Shaping a two-helix minibinder against a macro domain

The surface covered by the binder ran from an acidic helix, across a short strand rich in valine, to the end of another helix and its neighbouring loops. It belonged to a macro domain-containing protein from the Patescibacteria group. All structures and binding outcomes here were computed, and none was tested by experiment.

Target sequence: MKLSLGDITQISADAIVNAANTKLQHGGGVAAAIVRAGGEIIQEEGDDTGWCDIGKAVVTGAGKLPAKCVIHVPTIDYTTGKKANLTDIKKGVLAALEIAKNTGCKSVAFPLLGAGVVGLPINEVANAMKEAADSTPEIDSILVVRSQQDYDFVKNHF

Starting binder, 64 residues: SLEESREKYNISLAMLTAYMAKFREDVAKGILSPEEKRYKRSQIKVLQRMLNRWAERVEEEERQ

Structure prediction before any mutation:
Amino acid sequence: MKLSLGDITQISADAIVNAANTKLQHGGGVAAAIVRAGGEIIQEEGDDTGWCDIGKAVVTGAGKLPAKCVIHVPTIDYTTGKKANLTDIKKGVLAALEIAKNTGCKSVAFPLLGAGVVGLPINEVANAMKEAADSTPEIDSILVVRSQQDYDFVKNHF
Amino acid sequence: SLEESREKYNISLAMLTAYMAKFREDVAKGILSPEEKRYKRSQIKVLQRMLNRWAERVEEEERQ
């Protein structure tokens, strides 16, 4: 897994991963940025799916994003208050990579899954995601970190 | 543009084709649980809707 500083909505990859909730309602954080940049069609296709469990993933189109698709990985269930733990994050990464392989994607860009509202330590999240992604070396996996501060911290512990 | 819409259609078709081929292979090998089959069929439906939207867009743009 490679580390990159930037805006995940501007990165070129076959698939872009969204930090979703289980209802696929993209109202804040990375999810809102993805819908804003890619268009409402991403939210509409999420609505067609309706639900995705923590530890799983679902695919939608990418709208205007520089990707073939968006893969949604839920990290929180607002109906129960359940938040993903590190094991759930690993499962979500593996599920996203399985979709990528099965749809013919060769590269996948990830945000820090569980660093936002879920509040997991970003170094632990990054390393859990790296472990999961490194088990699937045939996919070029990119961890995209938005802020210079978080990038420098992750890089020193990656 | 018509060229952009055709490219998106081709991408959607390739993704659906690849996913269905893998699904059929896994079913034939008997390695999927009923829950896994339902999950993968749900994903096929999403990919099909993506393809249908782009097919419609291309047809509309060709008439213009």

The binder's first helix lay against target K68, N102 and T103, while its second crossed target V58 and V59 to reach E45 and D48. Each trial added mutations to the incumbent, the best design so far, which was replaced only if the variant was predicted to bind better.

Our model estimated that the first trial, E35Y with Y39F, diminished binding. In the second helix, binder E35 gave up a salt bridge with target K56 for a tyrosine hydrogen bond to D53. Phenylalanine at 39 rested on target V58 but, lacking a hydroxyl, lost the hydrogen bond to the A57 backbone. Either loss could have mattered.

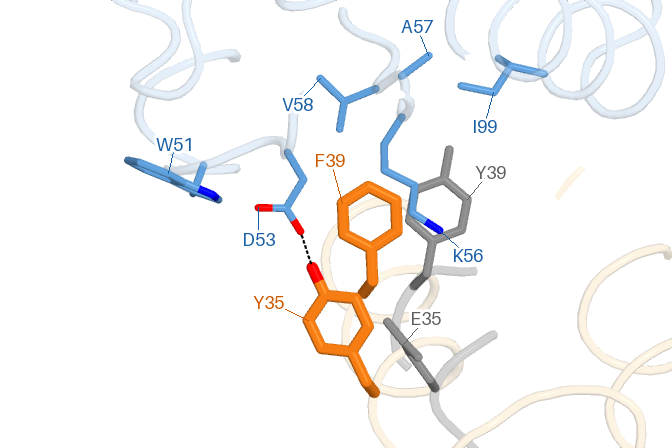
Y39F and E35Y near target D53, K56, A57 and V58, with old side chains gray, new ones orange and target residues blue. Only one of the repeated predictions is pictured each time, with dashes for its possible hydrogen bonds; only those that persist from model to model count as bonds in the text.

Once R49P and R53L were introduced, the predicted interaction weakened sharply, and the binder could not be placed reliably. Both arginines had formed salt bridges with the target's acidic helix, R49 with D48 and R53 with E45 and D48. Both charges were gone, and proline may also have distorted the second helix.

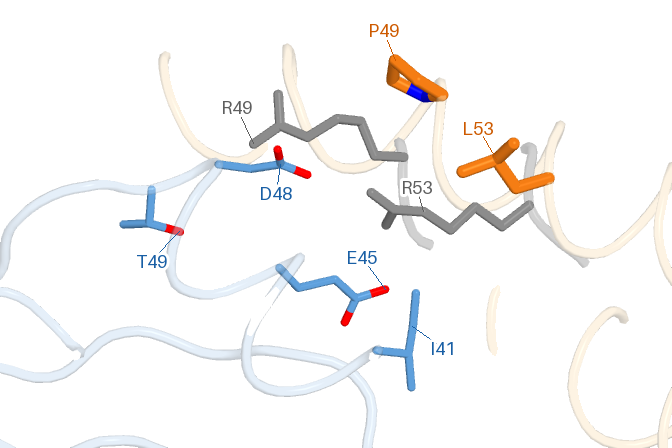
R53L and R49P, overlaid on the earlier pose, beside target E45 and D48.

The Y19W and K40R variant showed much poorer predicted binding. Binder Y19, in the first helix, had shared a backbone hydrogen bond with target N102. Tryptophan lost it, though it reached target V59 and I99 and bonded to T103. Arginine at 40 preserved the lysine's charge but not its salt bridge with target E98.

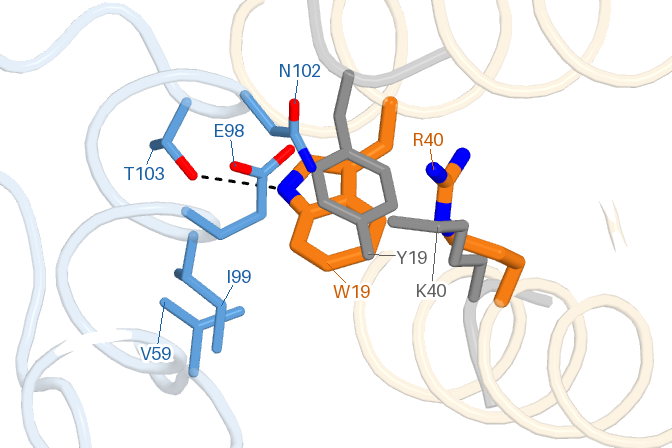
Y19W and K40R with target V59, E98, I99, N102 and T103.

The next trial paired A18P with M50I, which improved computed binding and gave a new incumbent. Proline at 18 touched target N102 as well as T103, which alanine had already reached. Isoleucine at 50 lay against target E45 and T60 rather than T60 and G61, and binder Q43 and V46 gained contacts with target V59 and T49, respectively. Closer packing may have helped, but neither mutation was tried alone.

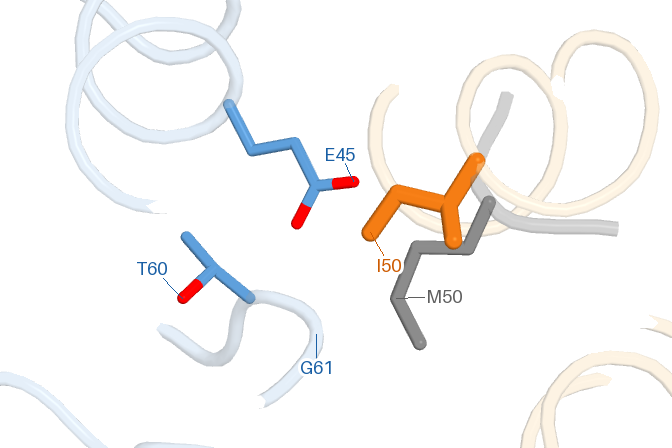
M50I beside target E45, T60 and G61.

With M15L and Q48R in place, the binder outperformed the incumbent in prediction, and both were carried forward. Leucine at 15 covered the same target residues as methionine, K68, C69 and T103, while binder position 48 had no lasting contact before or after. A close approach between like charges, binder E35 and target D53, disappeared, but the contacts otherwise left the gain unexplained.

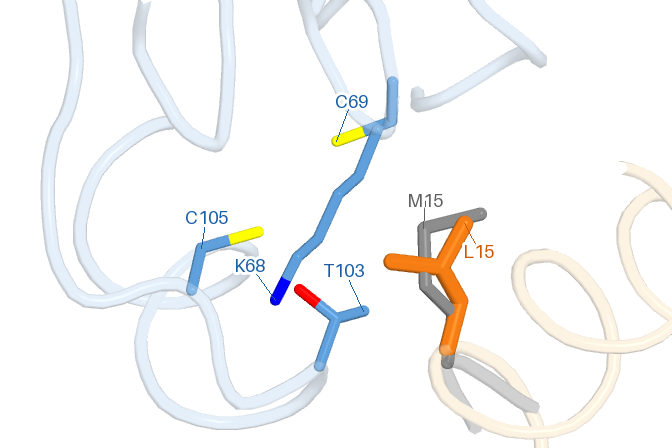
M15L among target K68, C69, T103 and C105.

Our model estimated that A14W with I50R greatly diminished binding. Binder position 14 only grazed target T103 with either side chain. Arginine at 50 gained a salt bridge with target E45 and backbone hydrogen bonds to E45 and V59, but lost isoleucine's packing on T60. Binder L15 also slipped off target K68. New polar bonds evidently did not guarantee a better fit.

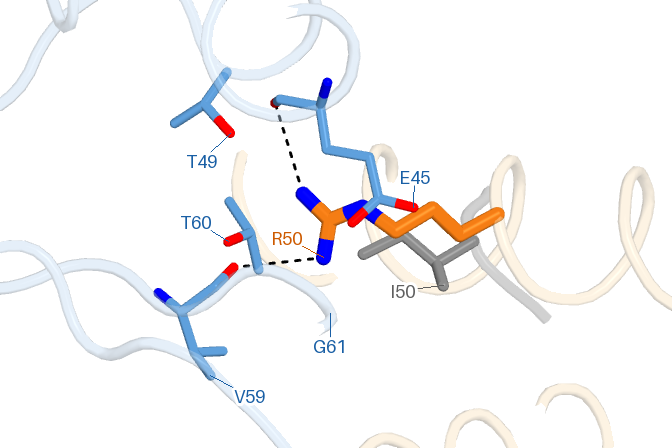
I50R with target E45, V59 and T60.

Once Q43F and R53N were introduced, modelled binding fell steeply, with no dependable pose. Binder Q43 had lain across target V58 and V59 and hydrogen-bonded to the V59 backbone. A phenyl ring may have been too bulky there, and the short, neutral asparagine could not replace the salt bridges of binder R53.

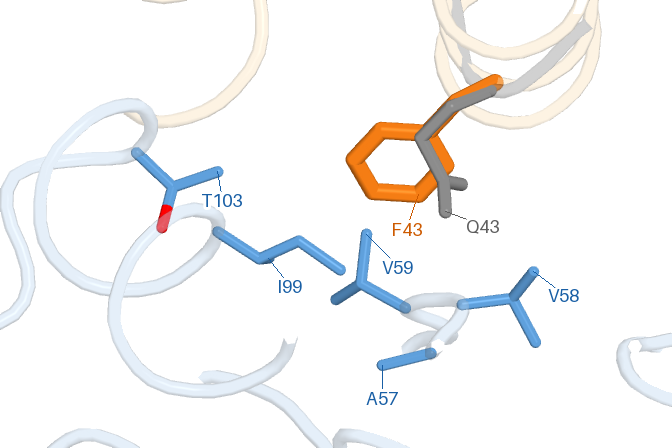
Q43F, overlaid on the earlier pose, near target A57, V58 and V59.

The K40Y and R53K variant showed far poorer computed binding. Tyrosine at 40 exchanged the salt bridge with target E98 for a hydrogen bond to N102. Lysine at 53 still paired with target D48 but no longer with E45, suggesting that arginine's broad guanidinium group was better able to span both acids.

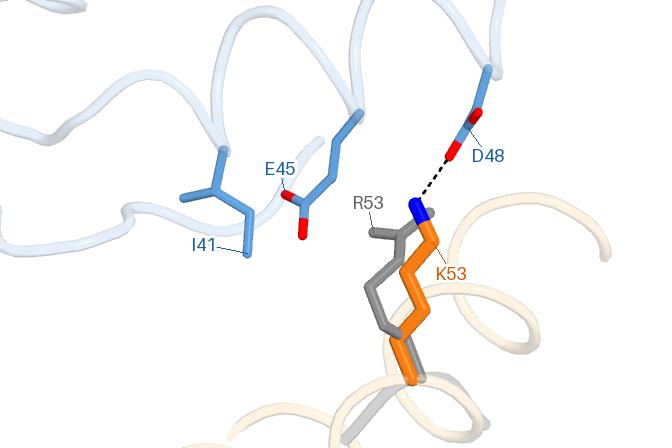
R53K facing target I41, E45 and D48.

Next came L15A with Q43F, which worsened predicted binding severely and left the binder's position uncertain. Alanine was probably too small to cover target K68, C69 and T103 as leucine had. Phenylalanine again replaced the glutamine on the target's valines, however, so the cause could lie in either helix.

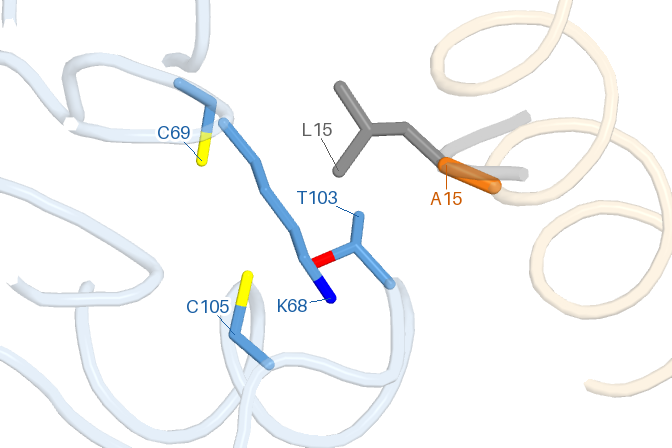
L15A, overlaid on the earlier pose, near target K68, C69 and T103.

With Q43E and R49I in place, the binder fell far below the incumbent in prediction, and no credible complex emerged. Glutamate brought a negative charge to the greasy surface of target V58 and V59. Isoleucine's side chain could not reproduce the hydrogen bond that binder R49 by then made to the backbone of target D48.

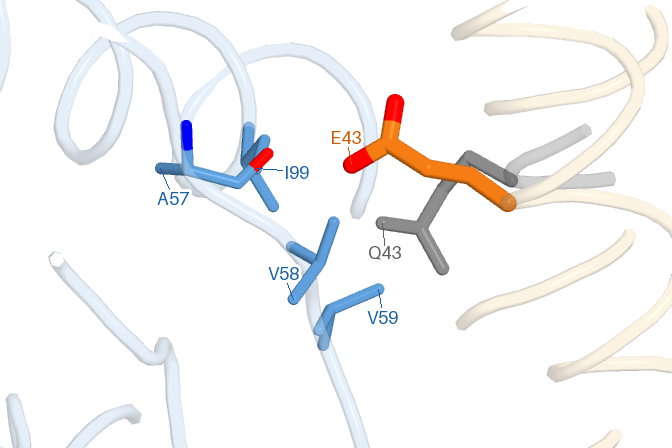
Q43E beside target A57, V58 and V59.

Our model estimated that L15N with E35A reduced binding drastically. The binder adopted a different pose, with asparagine at 15 against target N102 instead of K68, C69 and T103. Alanine at 35 lost the salt bridge to target K56. Removing a hydrophobic and a charged contact together may have unseated the binder.

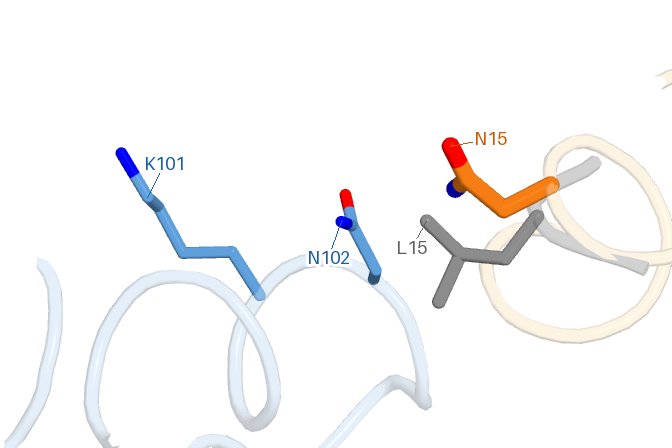
L15N near target K101 and N102, with the old binder overlaid on the new pose.

Once L47I and R49H were introduced, the predicted interaction became much weaker. Isoleucine at 47 still met target V59, and histidine at 49 still touched and hydrogen-bonded to target D48, although arginine's bond had been to the backbone. Such similar contacts did little to explain so large a drop.

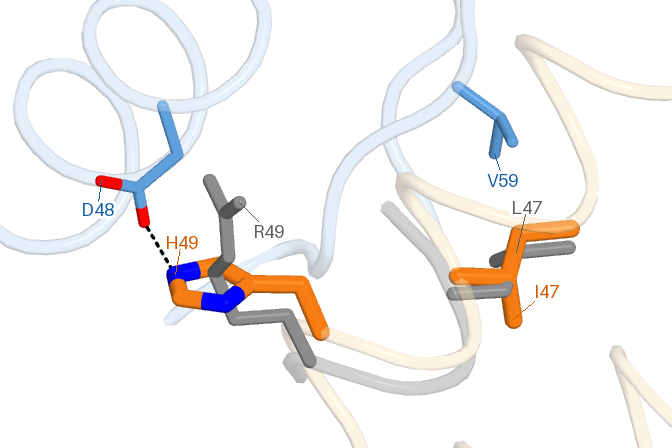
R49H and L47I with target D48 and V59.

The Y39F and L47E variant showed far poorer modelled binding and no trustworthy placement. Binder position 39 again lost the hydroxyl that could bond to the backbone of target A57. Glutamate replaced the leucine resting on target V59, where burying a charge would probably be costly.

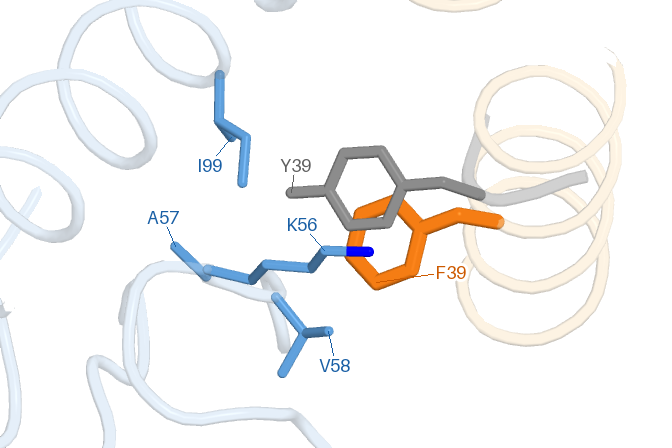
Y39F near target K56, A57 and V58.

Another trial combined K22N and Q43I, which improved predicted binding, and both entered the incumbent. Lysine at 22 had merely leaned on target N102, whereas asparagine also hydrogen-bonded to its side chain and backbone. Isoleucine at 43 stayed on target V58 but gave up V59, so glutamine's backbone bond there was dispensable in this pair. Binder V46 moved from target T49 onto V59, and binder R49 bonded to T49. A compact, nonpolar residue at 43 plausibly suited the valines better than a ring or a charge.

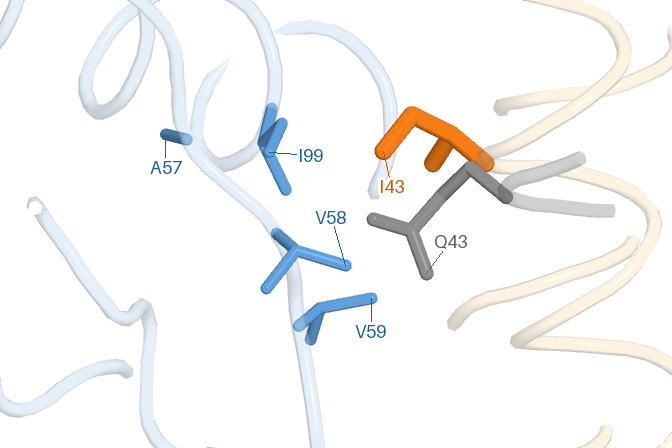
Q43I beside target A57, V58 and V59.

With E35R and L47M in place, the binder was predicted to underperform the incumbent by a wide margin. The reversed charge at 35 paired with target D53 instead of K56. Methionine at 47 remained on target V59, but binder V46 left that valine and binder L15 lost target C69, hinting at a subtle shift across the interface.

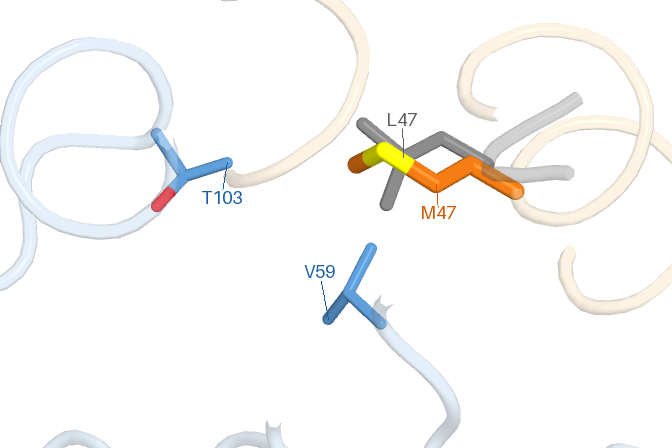
L47M near target V59 and T103.

Our model estimated that Y19Q with W54H diminished binding substantially. Glutamine at 19 bonded to target T103 and the I99 backbone, but lost tyrosine's hydrogen bonds to E98 and the N102 backbone. Binder I11 and L15 also left target K68. Histidine at 54 engaged target I41 and E45, where tryptophan had only brushed E45, yet this apparently could not offset a loosened first helix.

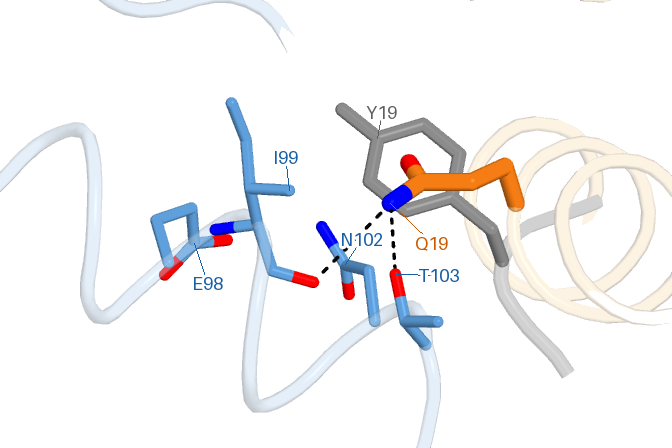
Y19Q among target E98, I99, N102 and T103.

The best design carried A18P, M50I, M15L, Q48R, K22N and Q43I. It was predicted to bind far better than the starting binder, with a confidently modelled interface.

Final binder: SLEESREKYNISLALLTPYMANFREDVAKGILSPEEKRYKRSIIKVLRRILNRWAERVEEEERQ

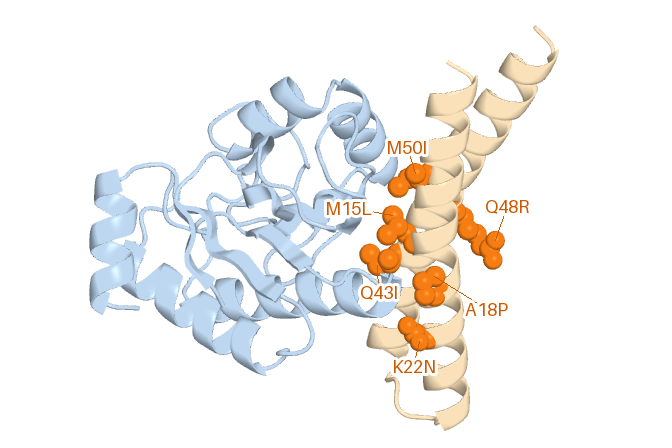
The final complex, with the target pale blue, the binder pale orange and side chains that differ from the start as orange spheres.

Because mutations came in pairs, the preferences of single positions remain inferences. The predictions favored an aliphatic core, with binder L15 against target K68, C69 and T103, and binder I43, V46, L47 and I50 along target V58 to T60. At the target's helix end, they favored binder Y19 and N22, which combined packing with hydrogen bonds to N102. Around this core they favored specific polar partners: binder E35 for target K56, Y39 for the A57 backbone, K40 for E98, and arginines at 49 and 53 for the acidic helix.

They disfavored variants with a small or polar residue at binder position 15, a ring at 43, a charge at 43, 47 or 50, or proline at 49. Even conservative exchanges at 40, 47 and 53 belonged to variants with much weaker predicted binding, so side-chain shape appeared to matter alongside charge and hydrophobicity.